The target is the Transcobalamin-like C-terminal domain-containing protein from Candidatus Zambryskibacteria, possibly a single domain of it.

Target sequence: MKYYRIGLLVLVALGLFIYTNRTIPIEKNINQEVVQAGATSLTIENLYTGKTVLISENETVLEMLEKLDLEDPQVRLSTKEYSGLGVLVESINGKKNGTDSKYWQYKVNDIMPQIGADKYKLKNGDRVEWYFDQSLF

Starting Fv, with heavy (HC) and light (LC) chains each numbered sequentially: VH: EVQLVESGGGLVQPGGSLRLSCAASGFFLDQPISHWVRQAPGKGLEWVGAIDPGTGKTNYADSVKGRFTISADTSKNTAYLQMNSLRAEDTAVYYCARSSLVISKGLMVYWGQGTLVTVSS VL: DIQMTQSPSSLSASVGDRVTITCRASQVIRDYLAWYQQKPGKAPKLLIYAASYLLSGVPSRFSGSGSGTDFTLTISSLQPEDFATYYCQQYYSTPYTFGQGTKVEIK

Predicted structure:
Amino acid sequence: MKYYRIGLLVLVALGLFIYTNRTIPIEKNINQEVVQAGATSLTIENLYTGKTVLISENETVLEMLEKLDLEDPQVRLSTKEYSGLGVLVESINGKKNGTDSKYWQYKVNDIMPQIGADKYKLKNGDRVEWYFDQSLF
Amino acid sequence: EVQLVESGGGLVQPGGSLRLSCAASGFFLDQPISHWVRQAPGKGLEWVGAIDPGTGKTNYADSVKGRFTISADTSKNTAYLQMNSLRAEDTAVYYCARSSLVISKGLMVYWGQGTLVTVSS
Amino acid sequence: DIQMTQSPSSLSASVGDRVTITCRASQVIRDYLAWYQQKPGKAPKLLIYAASYLLSGVPSRFSGSGSGTDFTLTISSLQPEDFATYYCQQYYSTPYTFGQGTKVEIK
């Protein structure tokens, strides 16, 4: 039952959700829909190319990854919390930070944000790119 | 817990050389950029330079280019500042600092206690 | 190189006062601006990054604002532990540079 409801949320695409105003069957609160605030285009090196991802209001870049990790076993997300600083993405798709002196980094709309992925709030139309490369200096 | 410990400061004559070390503990591979910052007595902070220990790439302030060399030994999680052709105006407390991958590599998140270098006859 | 100019160079204030320190960059640095606090005999401590983001554990009486070239650090109600020297720093491009500092002293 729990997995079925999560699966329904996962399967709701932006276009389908926008044009379908139907409650999902069964009881009070069984029709709890995720309020969609828009869609993003997500690229993750060697995993996704321009994938459309529906986002909720105030959803962060990290929360978007966490959501996809629940849906897609290939994401294989690992994070580490650093007290006082935030949450670092340590690995995606089996590639771990430090391998070949490379690290996971992200851009939004071709600009590298100066804040962590756990703090960057997404907006409709954002283009998010995760790449695994040497830290540029 | 990240800790940075500078060592190697002391008294040196003008024209002399000195090598500073900055040993880090608590973090590996998560903090690729090591910085050196100095502060002359009674003065403000001056960025000296930095190294990306993964690539070996360095950048220096104009005031030290050609005289100072930053290097790193990733196996020891240690950065070094080789200071040559020292001048009286190089007298300062030298701090090492490290960035974090969580925010920006240009930020000095973790700092050592500093080590004093005195250049005097 | 990007020069950072702080104002004032020093100020005297009482506990409870609102303190404002400004920092101007010689060229546009977007939001690549940090504020550090330094007490005598101690290493600097990062307070604010990206112009306005407080590190966790920094008291909420500290705030930062600005973008482009003009930036402000504000302490809304000065406390005894806030008497220190404050530095701005740009990290937009190397060489990274600091302002000359602002010493906040007991009146």
């Amino acid at each position: 039952m729990k997995y079925y409801r999560i699966g329904l949320l996962v399967l709701v695409a932006l276009g389908l959700f926008i044009y379908t105003n139907r409650t999902i069957p069964i009881e009070k609160n069984i029709n709890q829909e995720v309020v969609q605030a828009g869609a993003t285009s997500l690229t993750i090196e060697n995993l996704y190319t321009g994938k459309t991802v529906l986002i909720s209001e105030n959803e962060t870049v990290l929360e978007m990854l966490e959501k996809l990790d629940l849906e897609d076993p290939q994401v294989r997300l690992s994070t580490k919390e650093y007290s006082g600083l935030g949450v670092l993405v340590e690995s995606i798709n089996g590639k771990k930070n430090g391998t070949d002196s490379k690290y996971w980094q992200y851009k939004v709309n071709d600009i590298m944000p100066q804040i962590g992925a756990d703090k960057y709030k997404l907006k409709n139309g954002d283009r998010v790119e995760w790449y695994f490369d040497q830290s540029l200096f | 817990e990240v800790q940075l410990v500078e060592s190697g400061g002391g008294l040196v004559q003008p024209g002399g050389s000195l090598r500073l070390s900055c040993a880090a503990s608590g973090f590996f591979l998560d903090q690729p950029i090591s910085h050196w910052v100095r502060q002359a007595p009674g003065k403000g902070l001056e960025w000296v330079g930095a190294i990306d220990p993964g690539t070996g790439k360095t950048n220096y302030a104009d005031s030290v280019k050609g005289r100072f060399t930053i290097s790193a030994d990733t196996s020891k999680n240690t950065a070094y500042l080789q200071m040559n052709s020292l001048r009286a105006e190089d007298t300062a407390v030298y701090y090492c600092a490290r960035s974090s991958l969580v925010i920006s590599k240009g930020l000095m998140v973790y700092w050592g206690q500093g080590t004093l270098v005195t250049v005097s006859s | 190189d990007i020069q950072m100019t702080q104002s004032p160079s020093s100020l005297s204030a009482s506990v409870g006062d609102r303190v404002t320190i400004t920092c101007r960059a010689s060229q546009v640095i977007r939001d690549y601006l940090a504020w550090y606090q330094q007490k005598p005999g101690k290493a600097p401590k990062l307070l604010i990054y990206a112009a306005s983001y407080l590190l966790s554990g920094v008291p909420s009486r500290f705030s930062g604002s600005g973008s482009g070239t003009d930036f402000t650090l504000t302490i809304s109600s000065l406390q005894p532990e806030d008497f220190a020297t404050y530095y701005c720093q740009q990290y937009y491009s190397t060489p990274y540079t600091f302002g000359q500092g602002t010493k906040v002293e007991i009146k």

Every structure, gain, loss and tie described here is computed rather than measured.

## Variant 1: HC K105G

The HC K105G substitution is predicted to enhance affinity for the target. In the starting design, this CDR-H3 lysine lies against target L136 and hydrogen bonds to its backbone. Glycine gives up the side-chain contact but bonds to L136 through its own main chain.

Elsewhere, LC Y49 gains packing and a hydrogen bond with target L85, and LC D31 reaches target Q114. HC S104 loses its bond to Q114, and HC V102 leaves target G86. A plausible reading is that a small, flexible residue lets the loop settle closer, with no long side chain to immobilize. This variant becomes the template, the design that further mutations are made on and compared with.

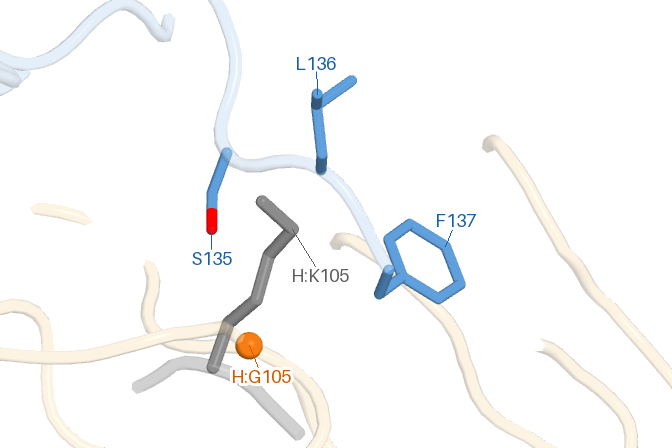
HC K105G near target S135, L136 and F137, with the old binder overlaid on the new pose, the old side chain gray, the new one orange and target residues blue. In every panel, a dashed line is a polar contact in that particular model; some don't hold up in repeat predictions, and the text doesn't count them.

## Variant 2: LC Y32T

The LC Y32T variant's affinity for the target is estimated to be close to that of the template. The CDR-L1 tyrosine both contacts target Q114 and hydrogen bonds to it, while threonine keeps only the contact. Neither the ring nor that bond seems essential, perhaps because an exposed glutamine can bond to water instead. The template keeps its tyrosine.

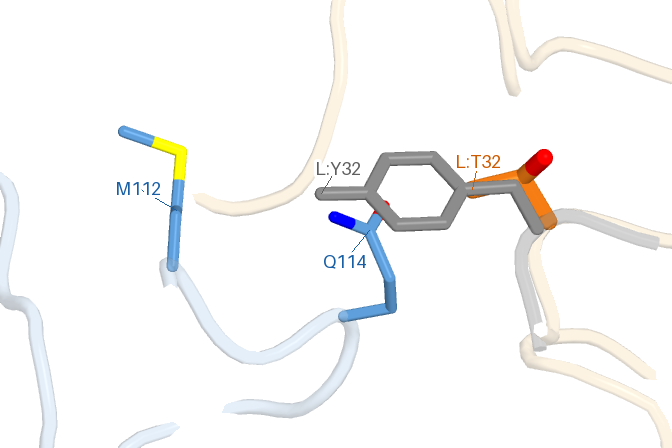
LC Y32T with target M112 and Q114.

## Variant 3: HC D52L and HC V102P

HC D52L and HC V102P, applied together, yield what is predicted to be a looser binder. HC D52 in CDR-H2 rests against target F137, whereas leucine only grazes target S135. HC V102 in CDR-H3 sits among target Y82, L85 and L88, a hydrophobic patch well suited to valine, and proline makes no lasting contact at all. The LC D31 contact and the LC Y49 hydrogen bond from variant 1 also go.

Proline restricts the backbone and may pull the loop off the patch, although either mutation could be responsible. Neither is kept.

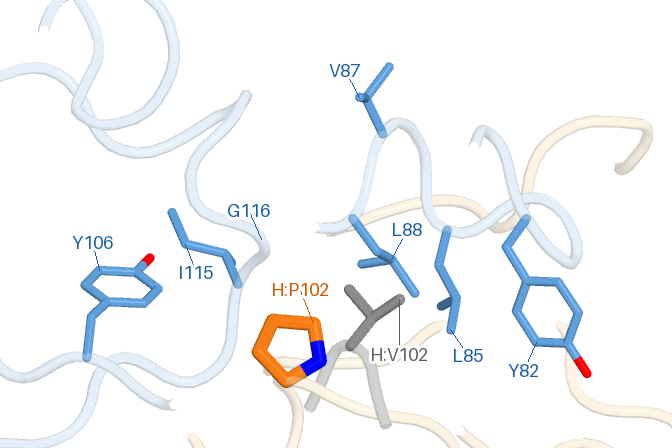
HC V102P with surrounding target residues, including Y82, L85 and L88.

## Variant 4: HC G54I

The predicted effect of HC G54I is to reduce affinity. This CDR-H2 glycine uses its backbone to hydrogen bond with target S101, and isoleucine replaces that bond with simple packing. HC K57 gains a bond to the backbone of target F137, but LC Y49 loses its bond to target L85.

Glycine allows turn geometries that a beta-branched residue resists, and a small polar serine offers little reward for added hydrophobic bulk. Both may matter here. The glycine stays.

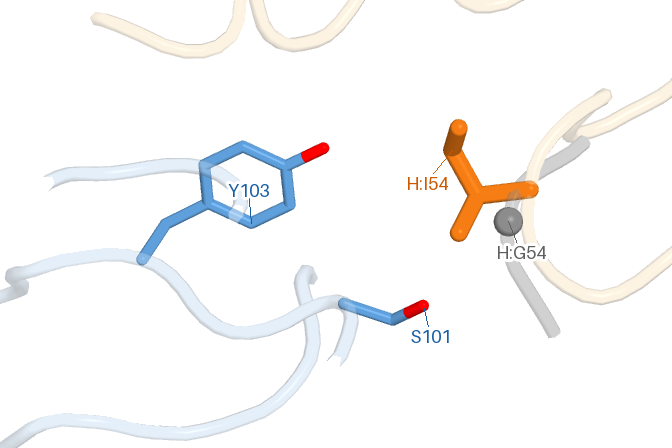
HC G54I beside target S101 and Y103.

## Variant 5: HC A50V and LC Y32D

Modelled binding strength for the HC A50V, LC Y32D variant seems lower than for the template. At HC 50 in CDR-H2, valine touches target F137 just as alanine does. Aspartate at LC 32 still meets target Q114, without the tyrosine's hydrogen bond. Three other contacts disappear: HC N59 with target F137, HC L101 with target L88, and LC D31 with Q114.

Threonine loses the same bond harmlessly, so that alone is an unlikely explanation. Valine may crowd F137, or a second negative charge beside LC D31 may be unfavorable. The pair is dropped.

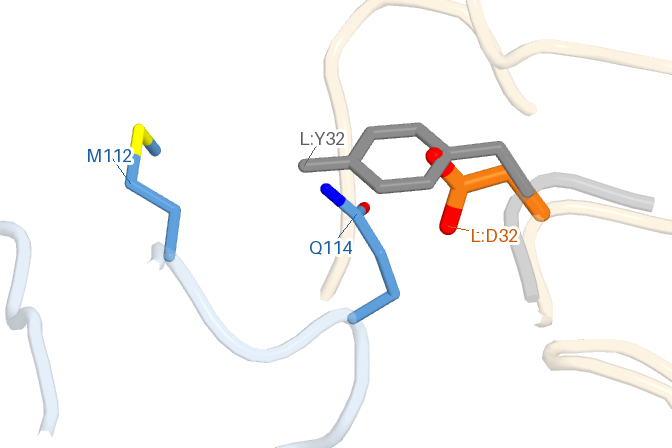
LC Y32D with target M112 and Q114.

## Variant 6: HC Q31M and HC K57F

With HC Q31M and HC K57F in place, predicted binding falls. Methionine in CDR-H1 reaches target Y82, where glutamine has no consistent partner. In CDR-H2, however, the lysine lies along target F137, and phenylalanine hardly reaches it. HC V102 regains target G86, while LC Y49 loses its packing with target L85.

Lysine's flexible hydrocarbon stem may follow the F137 ring better than a rigid aromatic can, though the two mutations are not tested separately. The template is unchanged.

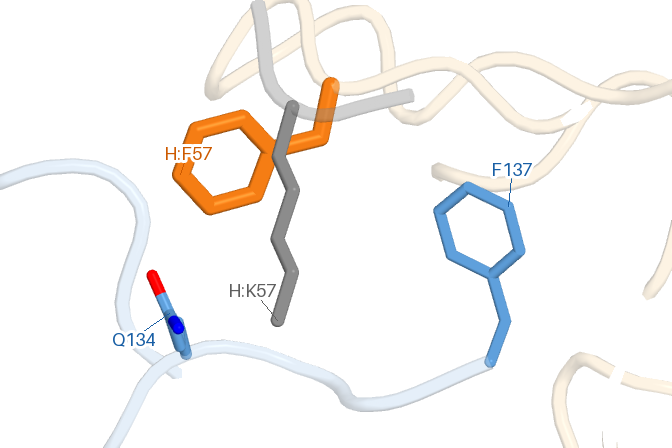
HC K57F near target Q134 and F137.

## Variant 7: HC S104G

The HC S104G substitution is predicted to be neutral with respect to affinity. In this template, the CDR-H3 serine only brushes target Q114 and L136, and glycine brushes Q114 alone. There seems to be little to lose at this side chain for now. LC D31, Y49 and L55 also shed contacts, with target Q114, L85 and G84 respectively, at no evident cost. Serine is retained.

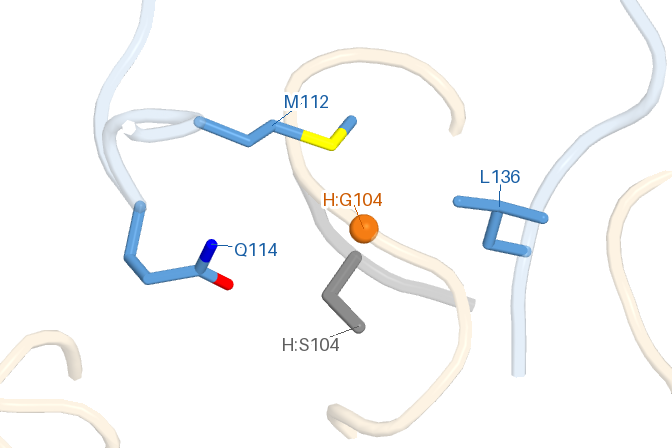
HC S104G with target M112, Q114 and L136.

## Variant 8: LC T94N

The LC T94N variant's affinity is estimated to be higher than that of the template. Threonine in CDR-L3 makes only glancing contact with target F137, while asparagine hydrogen bonds to that residue's backbone.

F137 ends the target sequence shown, and the heavy chain already surrounds it with packing contacts. The longer amide side chain probably reaches a polar group that threonine cannot, adding a bond with no reported loss elsewhere. The template now carries HC K105G and LC T94N.

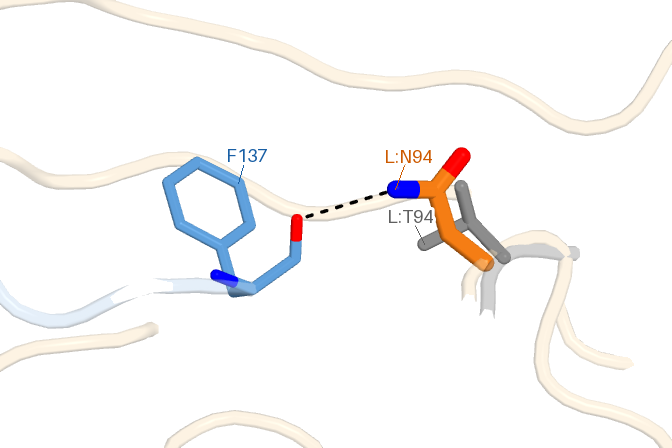
LC T94N beside target F137.

## Variant 9: HC I103T

HC I103T yields a binder predicted to be equivalent to the template. The CDR-H3 isoleucine makes a hydrophobic contact with target I115, whereas the smaller, polar threonine just skims target M112 and Q114. HC K57 gains a hydrogen bond to target Q134, while HC D30 and P32 lose contact with target L88 and S135 respectively. The new bond may offset the lost packing, but the contacts do not clearly explain the tie. Isoleucine stays.

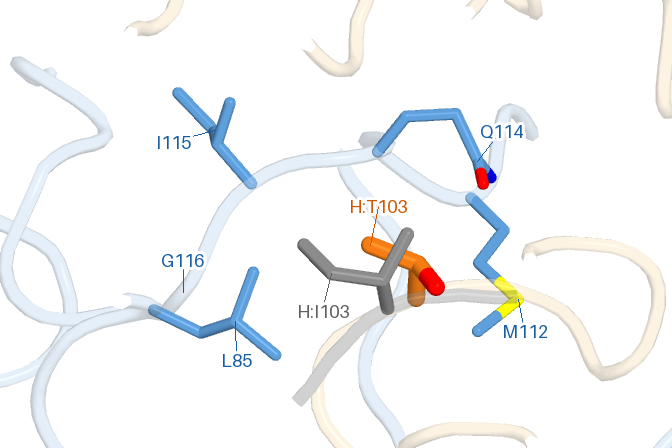
HC I103T among target residues including M112, Q114 and I115.

## Variant 10: HC I51L and HC G105S

Together, HC I51L and HC G105S are predicted to be affinity-reducing. Either residue at HC 51 in CDR-H2 is only marginally in contact with target F137. HC G105 sits loosely by target S135 to F137 in this template, and serine makes a hydrogen bond to the L136 backbone.

Farther away, HC D30 loses a salt bridge with target K80 and its contact with target L88, though it also escapes the like charge of target E90. The pose may be shifting, so a new local bond need not mean a net gain. The result fits a preference for glycine at HC 105 without proving it, and neither mutation is kept.

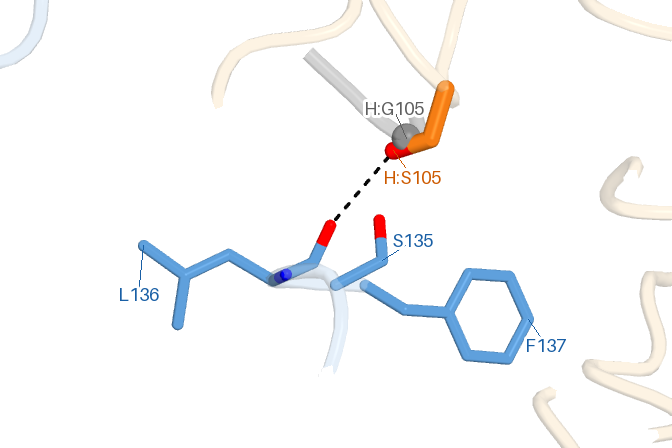
HC G105S with target S135, L136 and F137.

## Variant 11: HC V102Q and LC Y32Q

Binding for the HC V102Q, LC Y32Q variant is expected to be weaker than for the template. Glutamine at HC 102 leaves the patch of target Y82, L85 and L88, bonding instead to the backbones of target V89 and W104 and contacting V89 and W130. Glutamine at LC 32 still touches target Q114 but lacks the tyrosine's bonds to it and to the target M112 backbone.

HC I103 picks up target L85, but HC D30 and L101 both lose target L88, and HC P32 loses target S135. The new polar bonds may not repay the disrupted hydrophobic packing. As in variant 3, a second mutation prevents blaming HC 102 alone. Both are discarded.

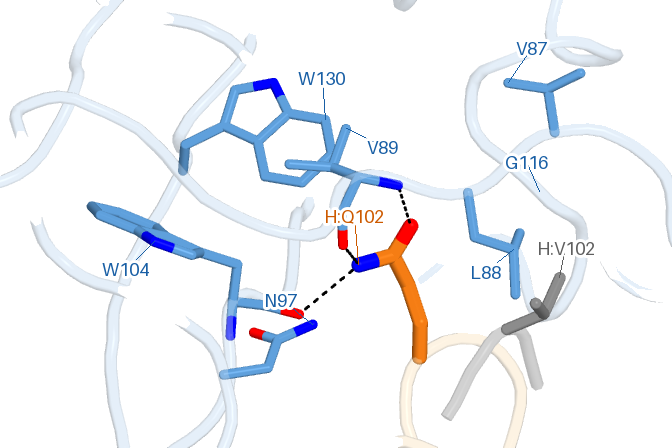
HC V102Q among target residues including L88, V89, W104 and W130.

## Variant 12: HC L101I and LC Y32V

With HC L101I and LC Y32V in place, predicted binding rises. Isoleucine in CDR-H3 keeps the leucine's contacts with target L88 and Y103 and adds target Q105. Valine at LC 32 stays against target Q114 but gives up both of the tyrosine's hydrogen bonds. LC R30 now bonds to the target M112 backbone instead, and LC Y91 loses contact with Q114.

Isoleucine may fit this surface better while remaining hydrophobic, and removing the tyrosine ring may give the arginine room. Neither mutation can be credited alone, and both enter the template.

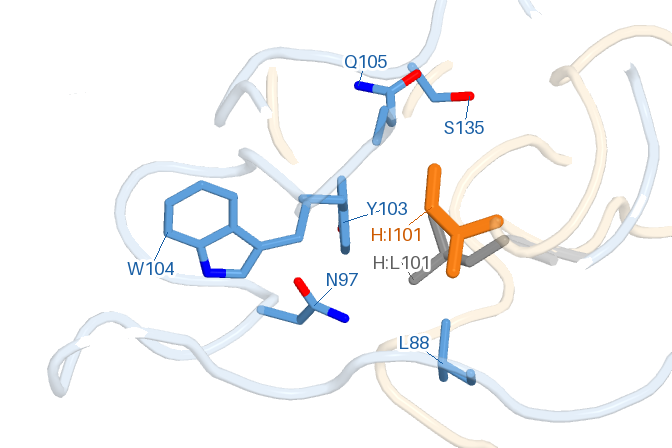
HC L101I with nearby target residues, including L88, Y103 and Q105.

## Variant 13: LC S56L

The LC S56L substitution is predicted to leave affinity about the same. Both serine and leucine at this CDR-L2 position touch target G84 and form a main-chain hydrogen bond with it. That bond needs no particular side chain, and leucine finds no additional partner, which probably explains the tie. The template keeps serine.

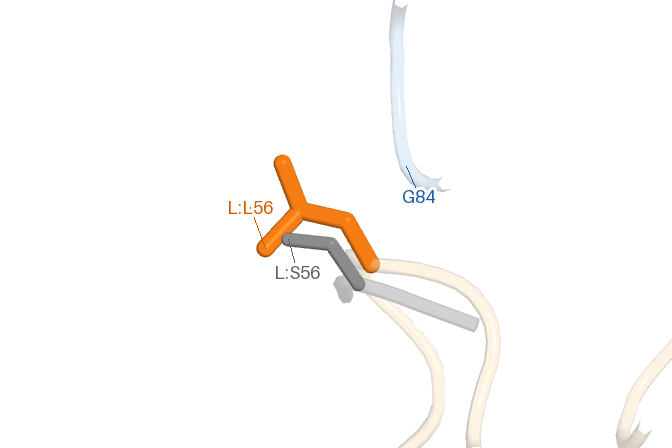
LC S56L beside target G84.

## Variant 14: HC I33W

The HC I33W variant's affinity is estimated to be lower than that of the template. The CDR-H1 isoleucine contacts target S135 and F137. Tryptophan hydrogen bonds to S135 and still meets F137, but the surroundings of F137 change. It gains contacts with HC H35, HC W47 and LC N94, while losing those with HC D52 and K57 and its backbone bond to HC N59.

The large indole appears to displace F137 from an arrangement that suits it better. Isoleucine is retained.

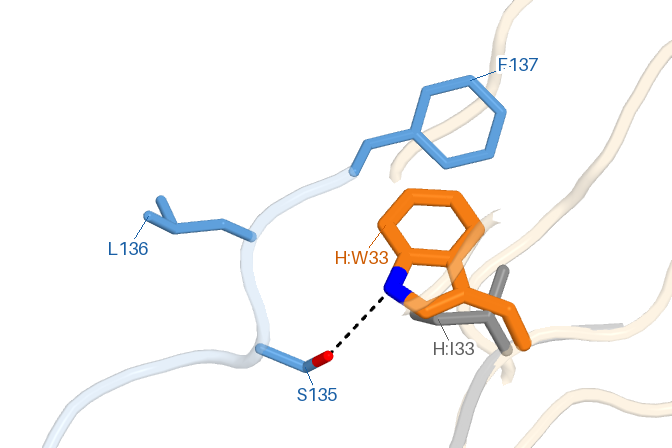
HC I33W with target S135, L136 and F137.

## Variant 15: LC Y53G

LC Y53G yields a looser binder in the predictions. The CDR-L2 tyrosine lies against target I115 and K119, where its ring can cover both a hydrophobic side chain and a lysine stem. Glycine holds neither. Two CDR-H3 hydrogen bonds also go, from HC S104 to target Q114 and from HC G105 to target L136, suggesting that the tyrosine helps steady the wider pose. It stays in the template.

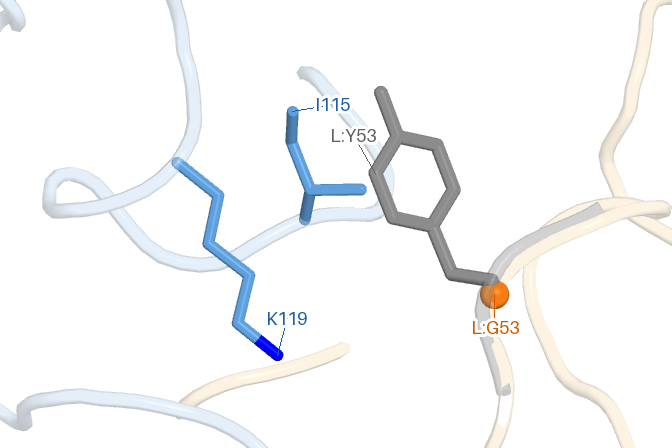
LC Y53G near target I115 and K119.

## What the predictions favor

The best design is variant 12, which carries HC L101I, HC K105G, LC Y32V and LC T94N. It is predicted to bind far better than the starting Fv, with a confidently modelled interface.

Final sequence: VH: EVQLVESGGGLVQPGGSLRLSCAASGFFLDQPISHWVRQAPGKGLEWVGAIDPGTGKTNYADSVKGRFTISADTSKNTAYLQMNSLRAEDTAVYYCARSSIVISGGLMVYWGQGTLVTVSS VL: DIQMTQSPSSLSASVGDRVTITCRASQVIRDVLAWYQQKPGKAPKLLIYAASYLLSGVPSRFSGSGSGTDFTLTISSLQPEDFATYYCQQYYSNPYTFGQGTKVEIK

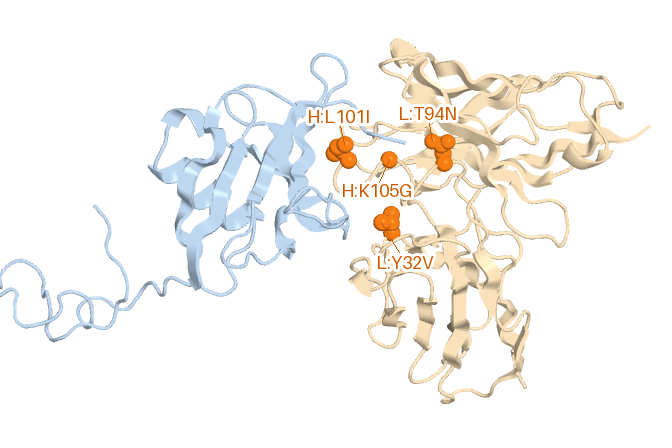
The whole final complex, with the target pale blue, the binder pale orange and side chains that differ from the start shown as orange spheres.

The predictions favor branched hydrophobic residues at HC 101 and 102, covering target Y82, L85, L88 and Y103. Target F137 is best served by a pocket of modest side chains, including HC I33, A50, D52 and the stem of K57, with HC N59 and LC N94 bonding to its backbone. Glycine is favored at HC 54 and 105, where the main chain bonds to target S101 and L136, and tyrosine at LC 53 against target I115 and K119.

There appears to be more freedom at LC 32, where a small uncharged residue is enough against target Q114, and single swaps at HC 103, HC 104 and LC 56 are tolerated. The predictions argue against bulk at HC 33 or 54 and against removing the LC 53 ring. Less certainly, since these come only in pairs, they disfavor proline or glutamine at HC 102, aspartate at LC 32 and larger hydrophobic residues around target F137. New hydrogen bonds seem most useful when they leave the core hydrophobic packing in place.